# Binding a helical face of a DUF2218 protein

A phenylalanine projects from a helix of the target, a DUF2218 domain-containing protein from Gammaproteobacteria, and offers its aromatic ring to a 91-residue minibinder. Around it lie aliphatic side chains, a glutamine, an aspartate and a proline-rich tail. All the structures and binding outcomes discussed here are computational predictions, and none has been measured experimentally.

Target sequence: MMRFQGQADTASAALYMNKLCKHFAHKVAVKVDQQQAQADFPFGHCTMLATHQQLQFDCTAADLKAAIQLRFVLDDHLQRFARREALRIEWDAQALPPLSAAEPTEEPSA

Starting binder sequence: MEKLISEKEAEKLIRSYKRVVKSLGDKKMEKDLDKAADKILNKYKKEGVKELSRDAVRSRLNFVIKKHLFSPKNPEYAPMFPPSFYKLLKQ

That phenylalanine is the target's Phe72. In the starting complex, binder helix 3 surrounds it with Asn62, Ile65, Lys66 and Phe70. Binder helix 1 reaches the target's Leu64, Lys65 and Ile68, as well as Leu99 in the tail. The binder loop after helix 3 spreads from target residues Phe41, Pro42 and Phe43 to Val73 and His77.

Each trial makes one mutation in the binder and is compared with the running best, which at first is the starting design.

## The target helix and its margins

Trial 1 makes K66E, and predicted affinity decreases sharply. Lys66, on binder helix 3, lays its chain against the target's Phe72 and forms a salt bridge with the target's Asp76. With glutamate there, the binder cannot be placed reliably. A likely reason is that an attractive charge pair has become two neighbouring acids.

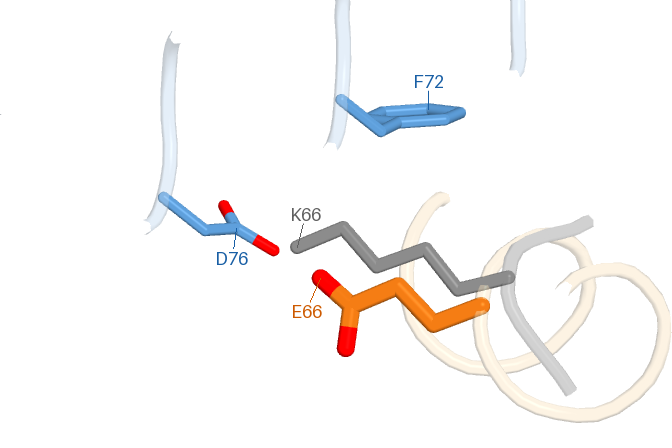
K66E beside target Phe72 and Asp76, overlaid on the earlier pose, with the old side chain gray, the new one orange and target residues blue. The close-ups each come from a single predicted structure, whose polar contacts are dashed; only those that persist from model to model count as bonds in the text.

In trial 2, L89G ranks far lower than the starting design. Leu89, on binder helix 4, only grazes the target's Asp76, yet the glycine variant has no dependable binding pose. So small a contact does not explain the loss. Glycine favors helices poorly and has no side chain to bury, so the damage may be to the binder's own structure.

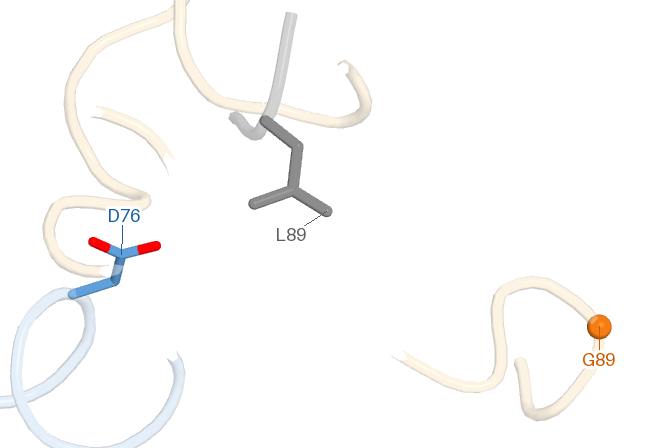
L89G overlaid on the earlier pose, with target Asp76.

Trial 3, P79K, is predicted to be advantageous. Pro79 in the binder loop scarcely reaches the target's Lys27, whereas the new lysine rests against it. The pose moves too: binder Tyr17 gains the target's Pro97, binder Met80 leaves the target's Phe41 and Pro42, and binder Arg58 approaches the target's like-charged Arg88. Two lysines do not attract electrostatically, so the benefit may come from longer reach or from a backbone freed of proline's ring. P79K is carried forward.

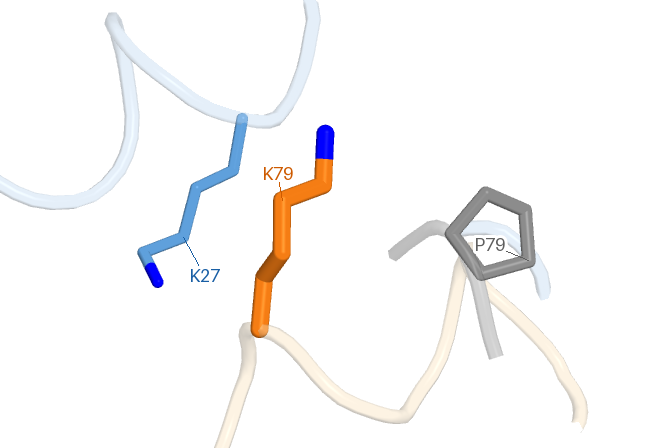
P79K beside target Lys27, with the old binder overlaid on the new pose.

With K66M in trial 4, the design scores far below the running best. Methionine could in principle imitate the lysine's nonpolar contact with the target's Phe72, but it cannot form the salt bridge to Asp76, and no trustworthy pose emerges. Since an acidic and a neutral replacement both fare badly, the positive charge itself probably matters.

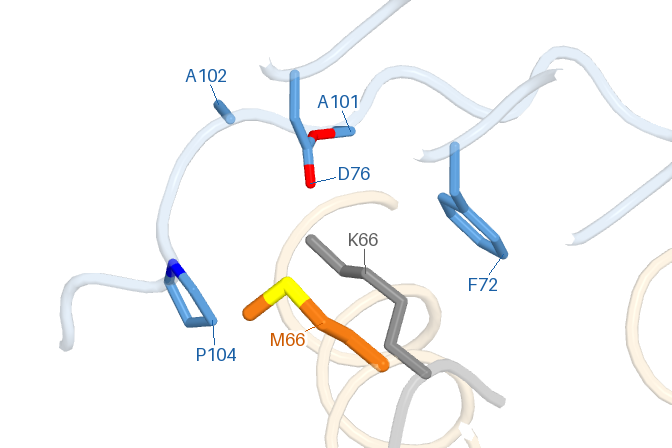
K66M overlaid on the earlier pose, with target Phe72, Asp76, Ala101, Ala102 and Pro104.

Trial 5 introduces L24A, which is predicted to be very damaging. Leu24 extends from binder helix 1 onto the target's Leu64, Lys65 and Ile68. After the mutation, the arrangement of the complex is uncertain. Alanine's methyl group is presumably too short to cover this largely nonpolar patch.

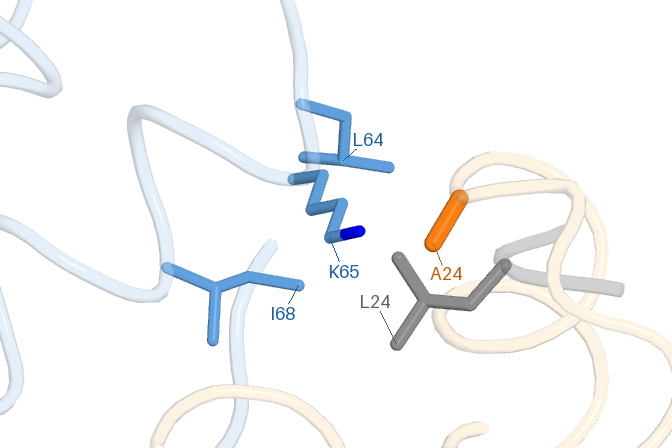
L24A with target Leu64, Lys65 and Ile68.

F63M, in trial 6, is predicted to be tolerated, ranking about level with the running best. Neither residue at this position on binder helix 3 holds a consistent contact with the target. The pose moves and binder Tyr17 loses the target's Pro97, at no evident cost. Phe63 is retained.

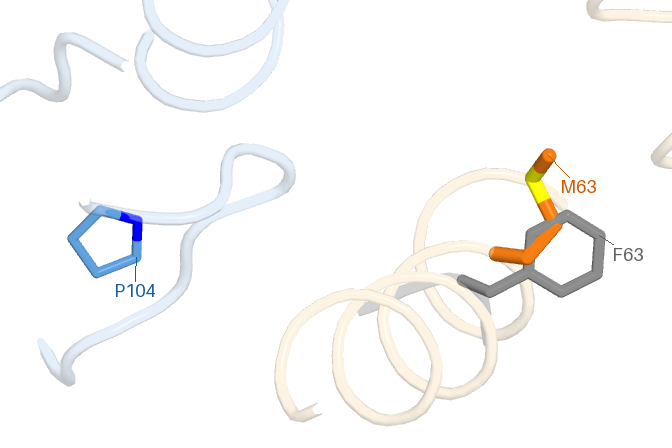
F63M with target Pro104.

Trial 7 tests F70N, and predicted affinity decreases steeply. The ring of Phe70, on binder helix 3, sits among the target's Gln69, Phe72 and Val73, while the asparagine variant finds no convincing placement. A small polar amide is probably a poor substitute for a broad ring against aromatic and aliphatic neighbours.

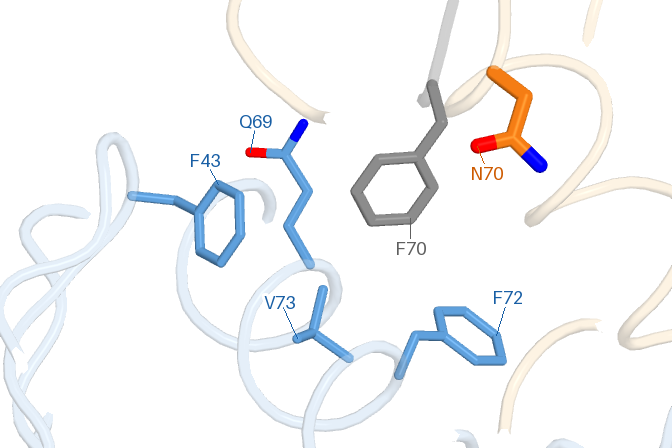
F70N overlaid on the earlier pose, with target Phe43, Gln69, Phe72 and Val73.

## Along the target's tail

Trial 8 makes R58I, and predicted affinity increases. Arg58, on binder helix 3, leans on the target's Pro98 but also holds its positive charge near the target's Arg88. Isoleucine, in an altered pose, just brushes Ser100 and Ala101 of the tail. With so little new contact, relief of charge repulsion is the more plausible explanation. The running best now carries P79K+R58I.

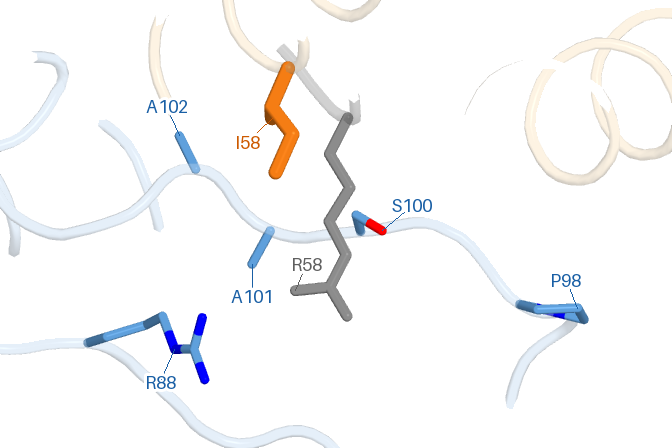
R58I with target Arg88, Pro98, Ser100, Ala101 and Ala102.

In trial 9, S16T leaves predicted affinity essentially unchanged. Ser16 on binder helix 1 makes only glancing contact with the target's Pro98, and threonine has no lasting partner. Elsewhere, binder Pro82 loses touch with the target's Arg80. Position 16 appears peripheral enough to accept an extra methyl group, and the mutation is not kept.

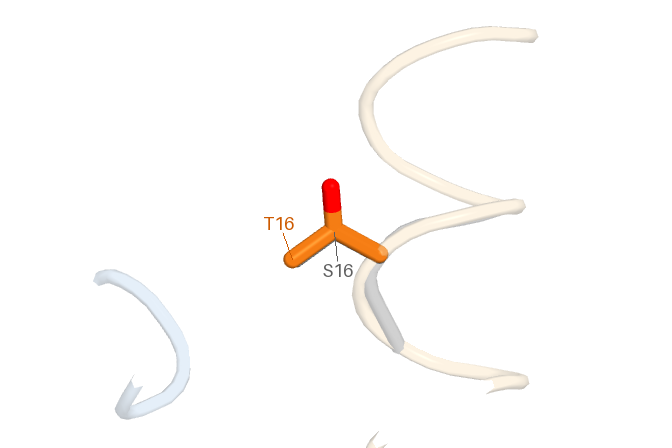
S16T, with the old binder overlaid on the new pose and no target residue near enough to draw.

N62F, the mutation in trial 10, ranks far lower than the running best. Asn62 on binder helix 3 lies against the target's Phe72, and phenylalanine reaches both that ring and Leu99. Binder residues Asp55, Ile58 and Met80 also pick up the target's Ala101, Pro98 and Phe41, respectively.

However, binder Tyr17 loses the target's Leu99, binder Ile65 loses Phe72, and the salt bridge from binder Lys66 to Asp76 breaks. The larger ring seems to crowd its neighbours away from their partners. New contacts need not compensate for the ones they displace.

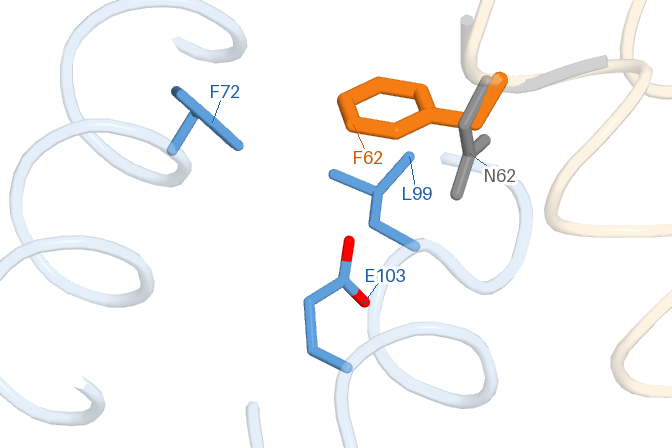
N62F with target Phe72, Leu99 and Glu103, the old binder overlaid on the new pose.

## The binder loop

Trial 11 introduces F81M, and the design scores far above the running best. Before the mutation, Phe81 in the binder loop lies against the target's Phe72, Val73 and Asp76, and methionine keeps the same partners.

The differences appear around it. Binder Tyr77 gains the target's Pro42, and binder Met80 gains Val28 and Pro42. Meanwhile, binder Glu76 leaves Pro42, and hydrogen bonds are lost between binder Tyr77 and target Gln69 and, through the backbone, between binder Met80 and target His77. A flexible, unbranched side chain may let the loop settle more comfortably than a rigid ring does. The running best becomes P79K+R58I+F81M.

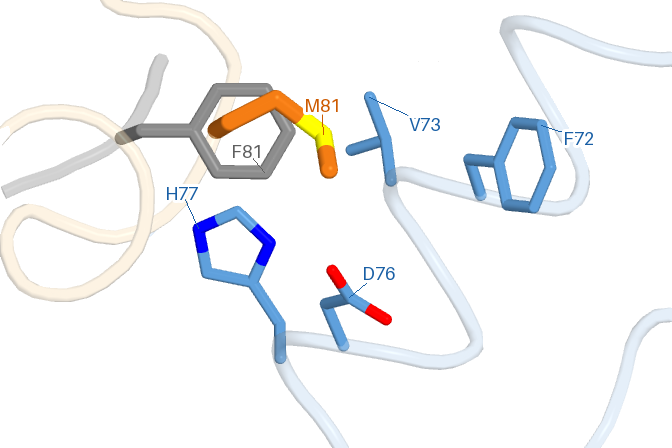
F81M with target Phe72, Val73, Asp76 and His77.

Y77N is predicted to be tolerated in trial 12, with no clear change in rank. Tyr77 in the binder loop covers the target's Pro42, Phe43 and Gln69, while asparagine merely skims the latter two. The ring's contacts apparently contribute little overall. With no gain from the change, tyrosine stays.

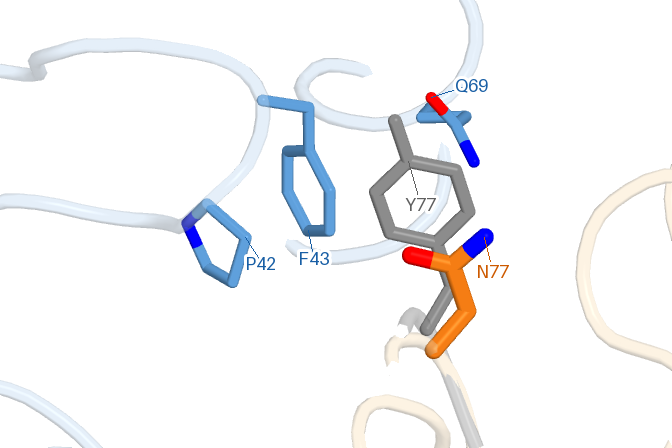
Y77N with target Pro42, Phe43 and Gln69.

Trial 13 tries Y77E, which also ranks alongside the running best. Glutamate keeps contact with the target's Phe43 and forms a hydrogen bond to Gln69, but gives up Pro42, and binder Met81 slips off the target's Phe72. The polar bond may offset the lost packing, or the position may simply be permissive, as asparagine suggests. The mutation is not carried forward.

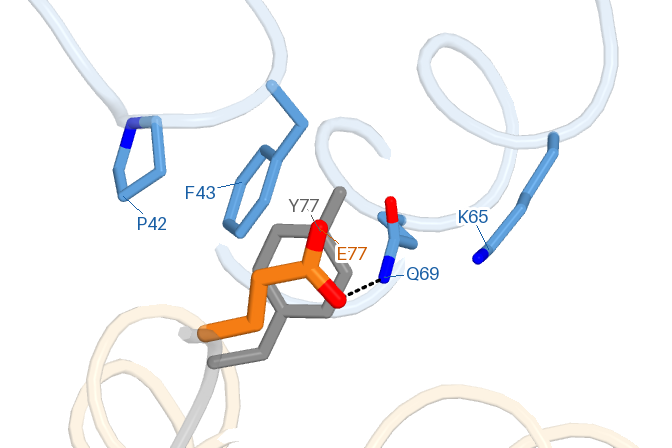
Y77E with target Pro42, Phe43, Lys65 and Gln69.

In trial 14, M81K brings a large decrease in predicted affinity. Methionine nestles against the target's Phe72, Val73 and Asp76, but lysine keeps no stable contact, even with the aspartate. The binder moves, and its Tyr77 lifts away from the target's Pro42, Phe43 and Gln69. Burying a charge on this mostly nonpolar surface is probably too costly. Lysine is flexible too, so flexibility alone cannot account for methionine's advantage.

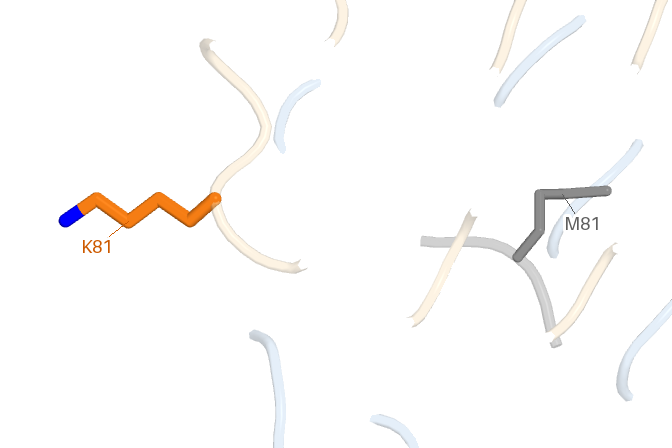
M81K, with the old binder overlaid on the new pose and no target residue within drawing range.

## Helices 1 and 3 and the adjoining loop

Trial 15, F63Y, scores about the same as the running best. The added hydroxyl gives this position on binder helix 3 no persistent contact, although binder Ile58 now meets the target's Ser100. As with methionine, the exchange probably matters little because the side chain does not engage the target. Phe63 remains.

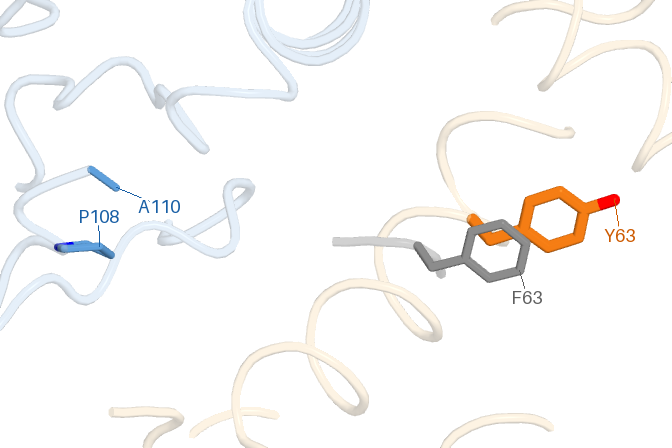
F63Y with target Pro108 and Ala110.

With S59I in trial 16, predicted affinity holds steady. Ser59 on binder helix 3 has no regular target partner, and isoleucine only just reaches Ala101 in the tail. The added nonpolar bulk seems to bury too little surface to help, and the running best is unchanged.

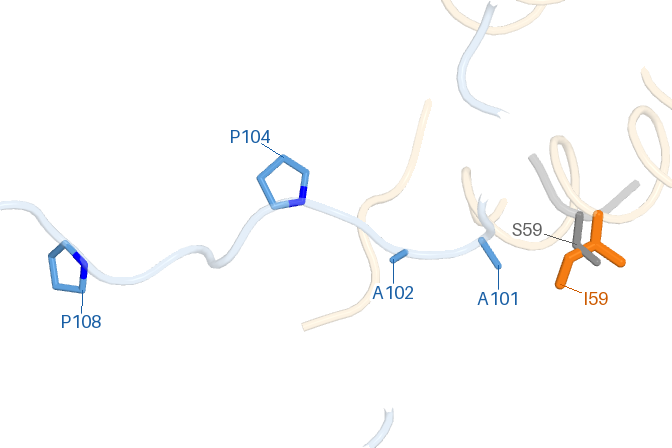
S59I with target Ala101, Ala102, Pro104 and Pro108.

Trial 17 makes L69F, which is predicted to be severely damaging. Leu69 on binder helix 3 fits among the target's Lys65, Ile68 and Gln69, with a backbone hydrogen bond to Gln69. The phenylalanine variant has no well-defined bound position. Both residues are hydrophobic, so shape is the likely problem: a wide, flat ring may not fit where a branched leucine does.

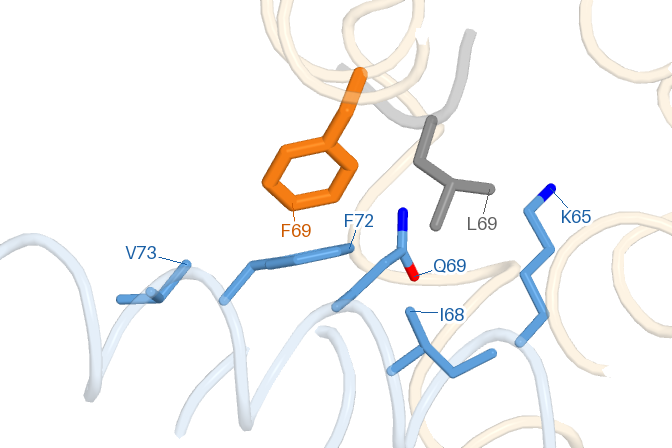
L69F overlaid on the earlier pose, with target Lys65, Ile68, Gln69, Phe72 and Val73.

V20A, in trial 18, ranks lower than the running best. Val20 on binder helix 1 touches the target's Pro97, as does alanine, and binder Glu76 regains the target's Pro42. These contacts do not explain the decline, though alanine may bury less surface against the tail or within the binder. Valine is kept.

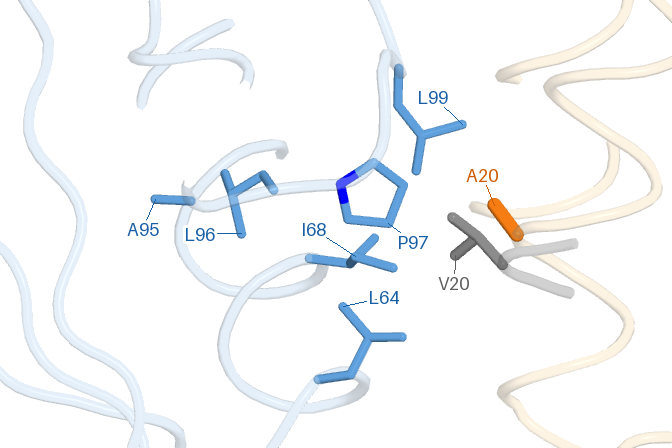
V20A with target Leu64, Ile68, Ala95, Leu96, Pro97 and Leu99.

Trial 19 introduces Y77L, and the design scores level with the running best. Leucine in the binder loop holds on to the target's Phe43 but lacks the tyrosine's contacts with Pro42 and Gln69. Amide, acidic and aliphatic replacements are thus all tolerated, which suggests that the position makes few chemical demands. Tyrosine is retained.

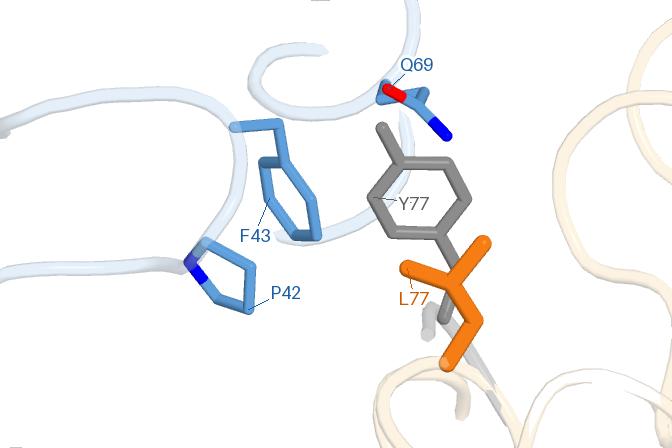
Y77L with target Pro42, Phe43 and Gln69.

## The interface as a whole

The best design in the series is P79K+R58I+F81M, from trial 11. It ranks far higher than the starting design, and its interface is predicted with confidence.

Final binder sequence: MEKLISEKEAEKLIRSYKRVVKSLGDKKMEKDLDKAADKILNKYKKEGVKELSRDAVISRLNFVIKKHLFSPKNPEYAKMMPPSFYKLLKQ

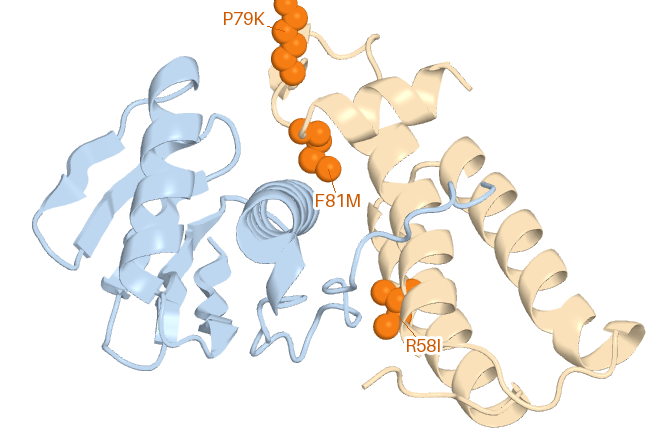
The whole final complex, with the target pale blue, the binder pale orange and the side chains that differ from the start as orange spheres.

The predictions favor a binder that fits closely around the target's Phe72. On binder helix 3, this means a positive Lys66 to pair with the target's Asp76, an aromatic Phe70 against the target's Phe43, Gln69, Phe72 and Val73, and a leucine at position 69. Binder position 62 suits the compact asparagine, which in the final complex touches Phe72 and hydrogen bonds to the backbone of the target's Leu99. On binder helix 1, Leu24 covers the patch around the target's Leu64 and Ile68, and Val20 meets the tail at Pro97.

In the binder loop, the predictions prefer flexible, nonpolar methionine at position 81 to either phenylalanine or lysine, and lysine at position 79 to proline. At binder position 58, they prefer neutral isoleucine to an arginine that lies near the target's Arg88. Binder positions 16, 59, 63 and 77 accept the substitutions tried without clear gain or loss.

The binder changes to avoid, on these predictions, are removing the positive charge at 66, putting lysine at 81, shrinking the nonpolar side chains at 20, 24 or 70, and placing a bulky ring at 62 or 69. Leu89 is also better kept than replaced by glycine, even though it has little contact with the target.